# Fitting a minibinder to the strands and loops of PaaI

The target surface is a group of beta strands with neighboring loops, where nonpolar side chains lie among polar and charged ones. It belongs to PaaI, an acyl-coenzyme A thioesterase from Mesorhizobium, and a helical minibinder of 63 residues covers it. All structures and binding effects described here are computed predictions, not measurements.

Target sequence: MAVDAADDTDLIADGWQLVRPSAFVDLIGPFYQRRDEGRTRFCFRVQPKHDNTQGRPHGGMILSFLDEALGLSAHFVRPQETFFTIGFDCQLIGGSVIGDLVVAETQVISATRTLMFIRGDCRVGDRVIASASGTWKRVANKSPW

Starting binder sequence: SSELARLFEAMSPAQQRRFARFLAIMNRFRQYYEENGGSDEMIALFDDEEDHVAQAKFILSQQ

The predicted pose of the binder on its target:
């Protein structure tokens, strides 16, 4: 079932803010974010379009969500800078099903002037379904990519 | 002898491959900016020993 206007309204009422989309996030999203009391979280609702033929999100959907969430976390810390993903490792620990709300919570582990090391876990309720950590690199402010 | 050499020698072979991949990516960005009119400042972003040490420490911390 696709995310409908009622679900979007409920998420916004709970304090979630729509992530400003790119063309890719428009296709695979919507994604939502919230930052409160030192916590940085993101979510999406598993929809039929994410299905891996077994009523579960494709592993690549979880990876794409985590790449967006961890990268946005770098942007929140240094909003004047552009960061590229260098790489991250992800363990797909548990499953989810269509209709589940997948929530990622992220933390910056450490940073230098141009690197950020960021981790995040995905959960459905209290159950961890994925864990990731990796490296983001500041590039020139007007990146030629 | 250097801190980076010591950190590299402390890595497993898998960790060393991850570090080598990181360096290869940095070199590719540096080469791109060298070939496309990047300033010395832009090029130096990708050849920073502090970043190399930090990445090595991060890789060693992963388990």

Each candidate carries mutations in the binder and is compared with the current lead, the best design up to that point.

## Leucine 45 to glutamate

Binder Leu45, in helix 3, makes a backbone hydrogen bond with target Lys137. What happens when it becomes glutamate?

Result: The candidate ranks higher and becomes the current lead. Glu45 forms salt bridges with target Arg113, Lys137 and Arg138 and rests against Thr114, while binder Asp51 loses its bridge to Lys137. A negative charge probably suits this cluster of positive side chains.

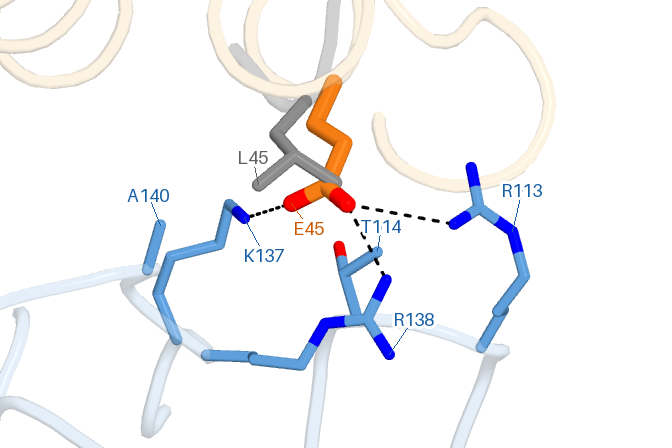
Leucine 45 to glutamate, with the old side chain gray, the new one orange, and target residues including Arg113, Lys137 and Arg138 blue. Only one of the repeated predictions is pictured each time, with dashes for its possible hydrogen bonds; the description keeps to bonds found in a majority of the models.

## Phenylalanine 22 to alanine and alanine 54 to valine

Binder Phe22 in helix 2 touches target Leu115, and Ala54 in helix 4 touches target Phe117. How does the design fare with alanine at 22 and valine at 54?

Result: The calculation strongly disfavors the pair and cannot place the binder reliably. Losing the aromatic ring may leave a hollow, or valine may crowd its neighbors, but the two effects cannot be separated here.

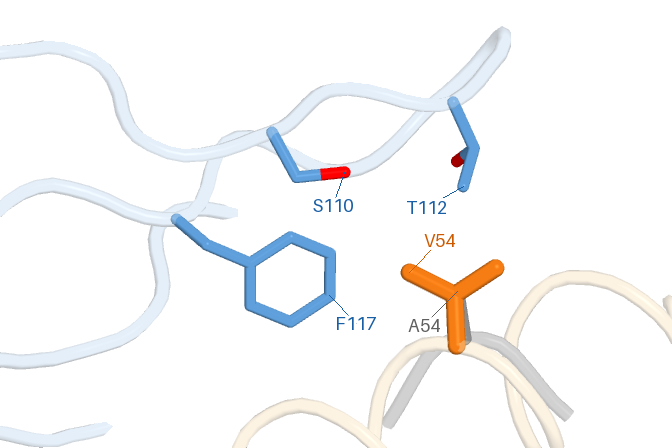
Alanine 54 to valine, with target Ser110, Thr112 and Phe117.

## Glutamine 55 to asparagine

In helix 4, binder Gln55 lies against target Thr135 and hydrogen bonds to it. What does the shorter amide of asparagine do?

Result: The predicted effect is negative. Asn55 keeps the hydrogen bond but leans on target Phe117 instead, and binder Phe29 picks up a contact with target Lys137. Glutamine's length may let it both bond to the threonine and fit snugly against it.

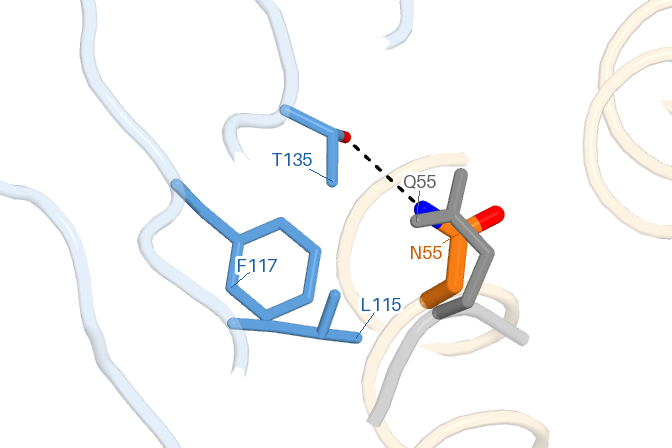
Glutamine 55 to asparagine, with target Leu115, Phe117 and Thr135.

## Phenylalanine 29 to methionine

Binder Phe29, in helix 2, meets a nonpolar patch formed by target Phe84, Ile86, Pro144 and Trp145. How does methionine compare?

Result: Methionine is favored by the calculation and joins Glu45 in the current lead. It touches target Ile86, Pro144 and Trp145, with no new partner to explain the gain. A flexible chain may settle into the patch more easily than a rigid ring.

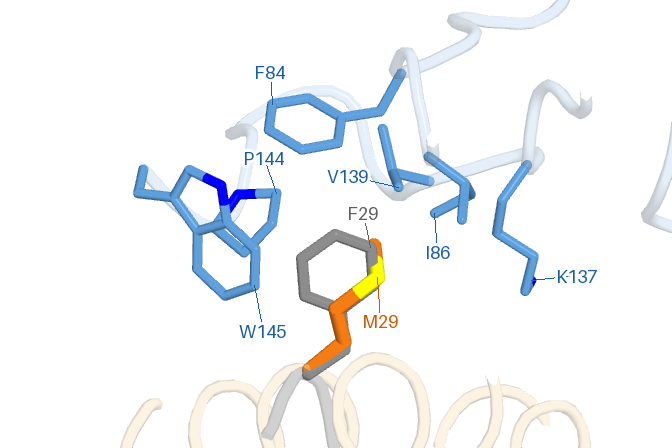
Phenylalanine 29 to methionine, with target Phe84, Ile86, Pro144 and Trp145.

## Aspartate 51 to serine

From helix 4, binder Asp51 hydrogen bonds to target Thr112 and Thr114 and contacts Leu115. What follows if serine takes its place?

Result: This candidate ranks lower. Ser51 keeps the same partners, so the contacts do not account for the drop. A charged carboxylate may accept stronger hydrogen bonds, or benefit from the positive charges nearby.

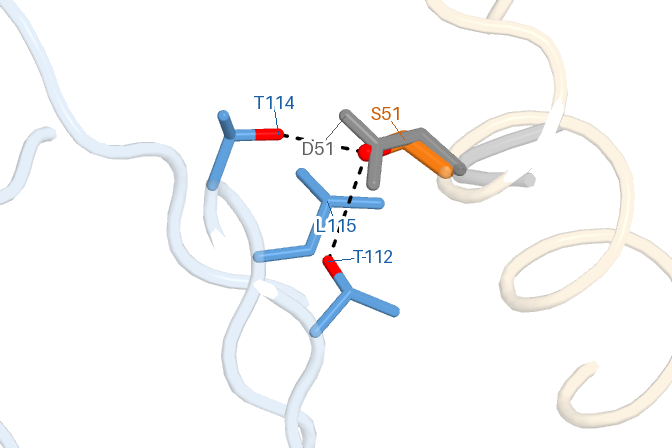
Aspartate 51 to serine, with target Thr112, Thr114 and Leu115.

## Glutamate 45 to methionine

Binder Glu45 pairs with target Arg113, Lys137 and Arg138 and touches Thr114. What is the effect of methionine at this helix 3 position?

Result: The mutation is disfavored. Met45 lies against target Thr114, Arg138 and Val139 and makes a backbone hydrogen bond with Lys137, and binder Asp51 regains its salt bridge to that lysine. These contacts apparently do not repay the loss of glutamate's charge pairing.

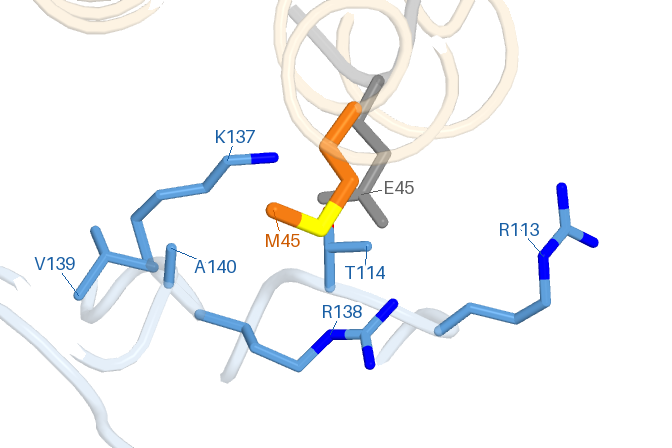
Glutamate 45 to methionine, with target Thr114, Lys137, Arg138 and Val139.

## Glutamate 45 to leucine

What if binder Glu45, with its salt bridges to the same basic cluster, returns to the original leucine now that Met29 is present?

Result: The candidate ranks far lower. Leu45 touches target Thr114 and makes a backbone hydrogen bond with Lys137. Binder Asp51 again bridges to that lysine, while binder Arg28 loses contact with target Trp145. As with methionine, the missing negative charge is the likely cause.

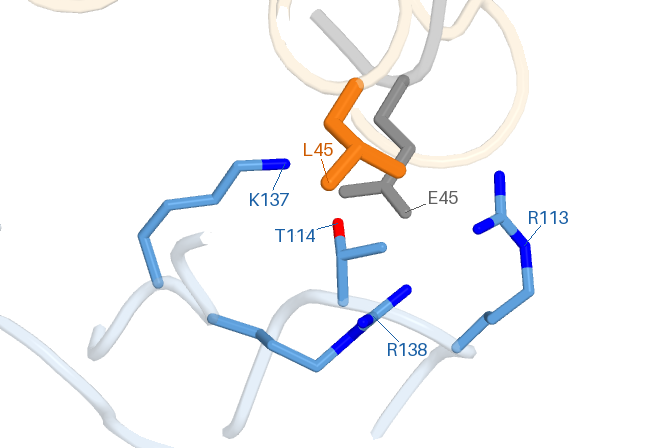
Glutamate 45 to leucine, with target Arg113, Thr114, Lys137 and Arg138.

## Glycine 38 to tyrosine and methionine 42 to tyrosine

Binder Gly38 sits in a loop with no lasting target contact, and Met42 in helix 3 touches target Ala140. What happens with tyrosine at both positions?

Result: The predicted effect is positive, and both mutations enter the current lead. Each ring rests on target Ala140, and Tyr42 also hydrogen bonds to its backbone. Binder Asn36 gains a hydrogen bond to target Lys142, while Glu45 settles against target Arg113 and gives up its bridge to Lys137. Fuller coverage of the Ala140 loop plausibly helps, though neither tyrosine can be credited alone.

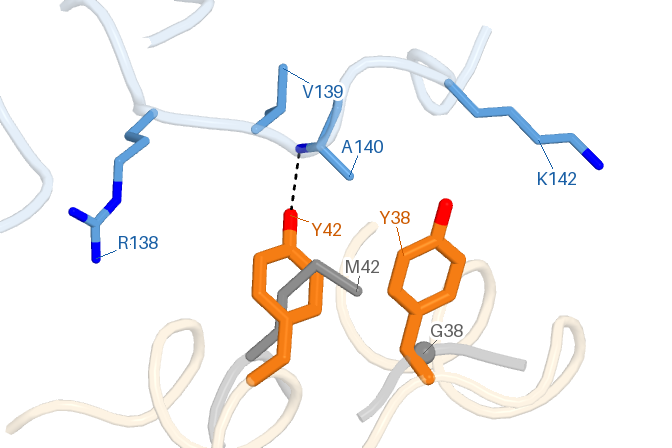
Glycine 38 to tyrosine and methionine 42 to tyrosine, with target Arg138, Val139, Ala140 and Lys142.

## Arginine 18 to lysine

Binder Arg18, in helix 2, forms a salt bridge with target Asp89. How does lysine do there?

Result: The ranking is essentially unchanged, and the current lead keeps arginine. Lys18 makes the same bridge, and binder Phe58 adds a contact with target Ile109. Either positive side chain seems to serve.

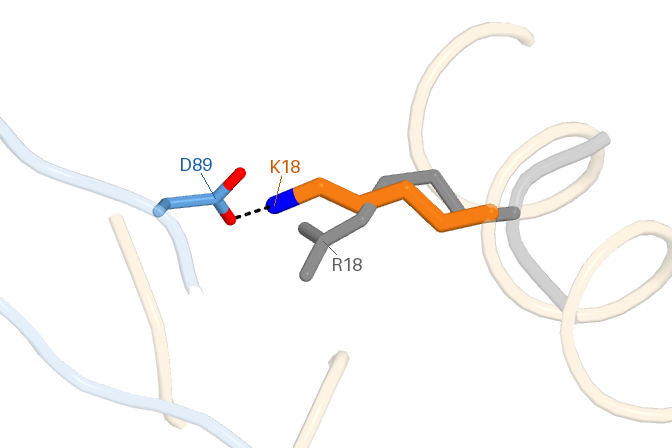
Arginine 18 to lysine, with target Asp89.

## Tyrosine 42 to glutamate and glutamate 45 to glutamine

In helix 3, binder Tyr42 covers target Ala140 and bonds to its backbone, while Glu45 bridges to target Arg113 and Arg138. What comes of glutamate at 42 together with glutamine at 45?

Result: The calculation disfavors the combination. Glu42 finds no stable partner on the target, and Gln45 makes backbone hydrogen bonds with the arginines in place of salt bridges. Among other rearrangements, binder Phe46 leaves target Lys137. The lost ring, the lost charge pairing or both could be responsible.

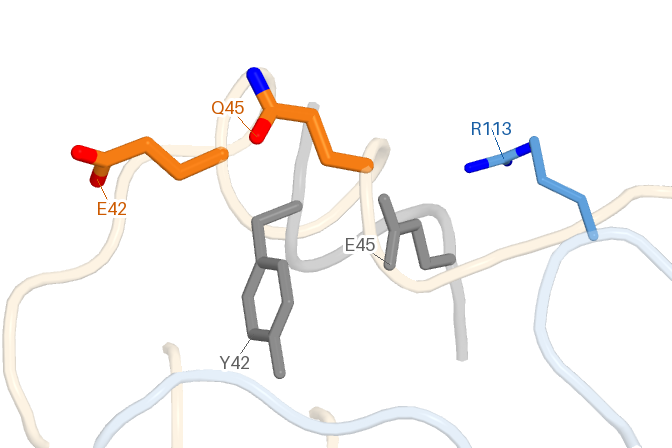
Tyrosine 42 to glutamate and glutamate 45 to glutamine, with target Arg113 and the previous binder superimposed on the new pose.

## Glutamine 55 to arginine

Binder Gln55 still touches and hydrogen bonds to target Thr135. What does a longer, positively charged arginine bring?

Result: Arginine ranks lower. It preserves the hydrogen bond but lies against target Phe117, and binder Phe58 reaches target Ile109. Asparagine makes the same exchange of threonine for phenylalanine, which suggests that the close fit against Thr135 matters beyond the hydrogen bond.

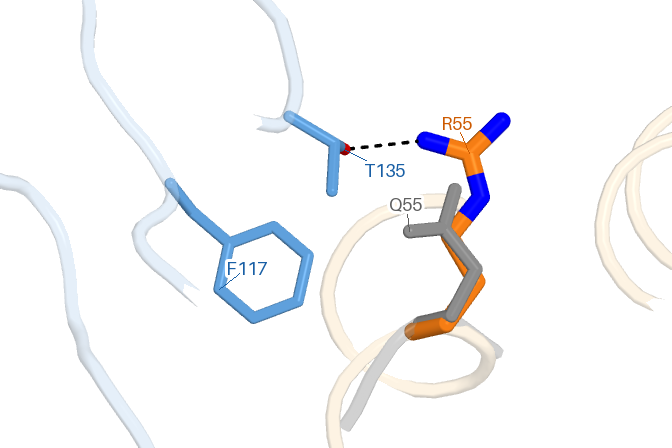
Glutamine 55 to arginine, with target Phe117 and Thr135.

## Alanine 54 to valine and glutamine 62 to arginine

Along helix 4, binder Ala54 contacts target Phe117 and Gln62 hydrogen bonds to target Ser133. How do valine at 54 and arginine at 62 fare together?

Result: Their predicted effect is negative. Both keep the old contacts, while Val54 adds target Thr112 and Arg62 forms a salt bridge with target Asp89, so the contacts leave the decline unexplained. Valine appears in both this and an earlier disfavored pair and may be too bulky, but it is never tested alone.

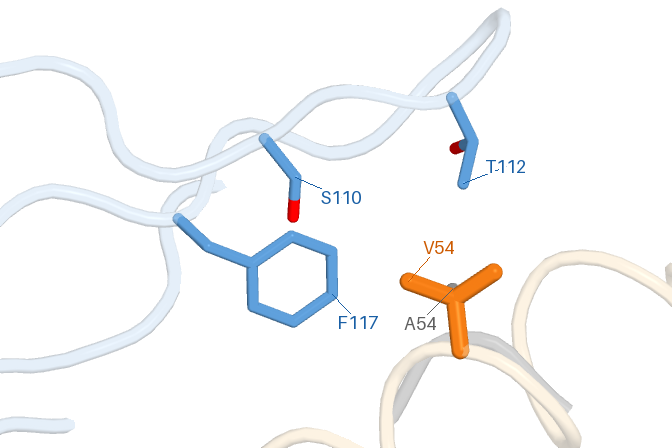
Alanine 54 to valine, shown beside target Ser110, Thr112 and Phe117.

## Phenylalanine 58 to threonine

The ring of binder Phe58, in helix 4, lies across target Phe117, Ser133 and Gly134. What happens when it becomes threonine?

Result: The predicted effect is strongly negative. Thr58 reaches only Phe117, and binder Gln55 loses its close fit against target Thr135, although binder Tyr32 gains a hydrogen bond to target Lys142. Because glycine has no side chain, Gly134 probably leaves a space that a ring can fill and threonine cannot.

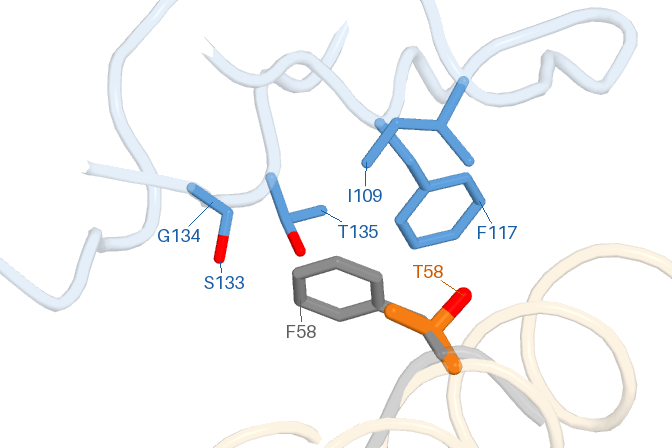
Phenylalanine 58 to threonine, with target Phe117, Ser133, Gly134 and Thr135.

## Phenylalanine 58 to valine

Valine resembles threonine in shape but is nonpolar. How does it do in place of binder Phe58, over target Phe117, Ser133 and Gly134?

Result: It ranks far lower than the current lead. Val58 touches target Ile109 and Phe117, and the binder shifts. Helix 3 gains polar contacts, but binder Arg18 parts from target Asp89, and binder Ile25 from target Ile86 and Trp145. Nonpolar character alone seems insufficient without the ring's breadth and reach.

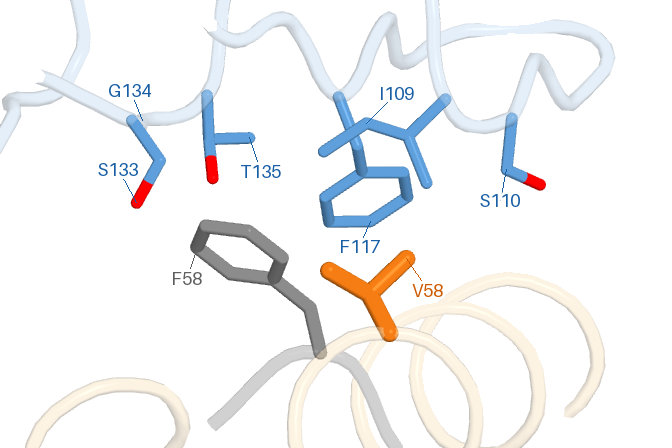
Phenylalanine 58 to valine, with target Ile109, Phe117, Ser133 and Gly134.

## Phenylalanine 46 to glutamine

Binder Phe46, in helix 3, rests against target Lys137. What does a polar glutamine do beside this lysine?

Result: Glutamine is disfavored by the calculation. It makes only a backbone hydrogen bond with Lys137. Nearby, binder Met29 trades target Ile86 for Lys137, and binder Tyr33 bonds to the backbone of target Ala140 while releasing Lys142 and Pro144. The ring may both cover the lysine's hydrocarbon stem and hold these neighbors in position.

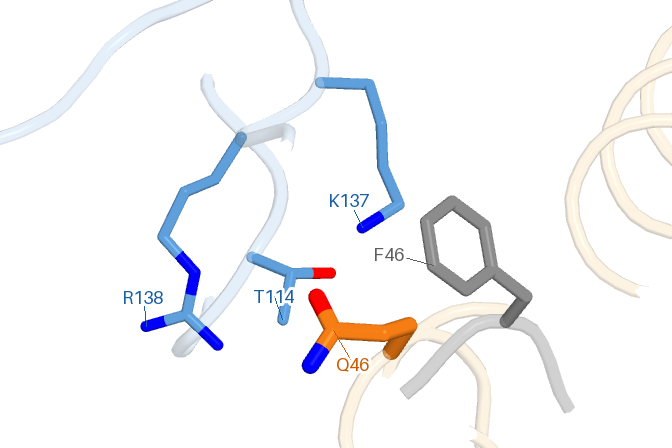
Phenylalanine 46 to glutamine, with target Thr114, Lys137 and Arg138.

## Aspartate 51 to phenylalanine and phenylalanine 58 to tryptophan

Binder Asp51 bonds to target Thr112 and Thr114 and touches Leu115, while binder Phe58 covers target Phe117, Ser133 and Gly134. What if helix 4 carries phenylalanine at 51 and tryptophan at 58?

Result: The candidate is strongly disfavored, and no dependable bound arrangement emerges. Phenylalanine cannot make aspartate's hydrogen bonds, and either larger side chain might clash, so the cause cannot be assigned to one mutation.

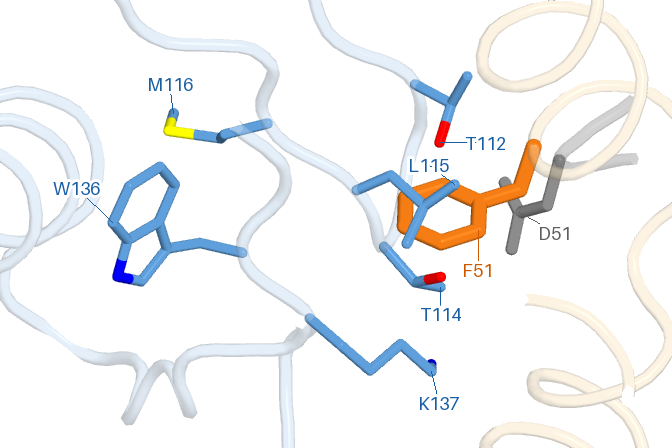
Aspartate 51 to phenylalanine, with the candidate superimposed on the earlier design's pose near target Thr112, Thr114, Leu115 and Lys137.

## What does this surface ask of a binder?

The best design overall carries leucine 45 to glutamate, phenylalanine 29 to methionine, glycine 38 to tyrosine and methionine 42 to tyrosine. It ranks far higher than the starting binder, and its interface is predicted with confidence.

Final binder sequence: SSELARLFEAMSPAQQRRFARFLAIMNRMRQYYEENGYSDEYIAEFDDEEDHVAQAKFILSQQ

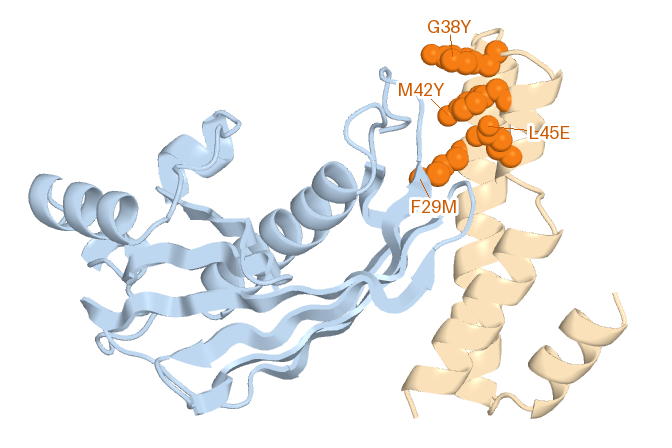
The whole final complex, with the target pale blue, the binder pale orange and the side chains that differ from the start as orange spheres.

The predictions most clearly favor a negative charge at binder position 45, facing target Arg113 and Arg138, and a phenylalanine ring at 58, over target Phe117, Ser133 and Gly134. They also favor flexible, nonpolar methionine at 29, against target Ile86, Pro144 and Trp145, and the tyrosines at 38 and 42, taken together, around target Ala140.

In support, the calculation prefers aspartate at 51 for target Thr112 and Thr114, glutamine at 55 for target Thr135, and phenylalanine at 46 against target Lys137. Either arginine or lysine at 18 can pair with target Asp89.

The predictions argue against uncharged residues at 45, small branched ones at 58, and shortening or lengthening the side chain at 55. Removing the ring at 22 or adding bulk at 51 or 54 also looks risky, though that evidence comes only from paired mutations. Extra contacts alone do not ensure better predicted binding: this surface appears to reward side chains that match its local charge and shape.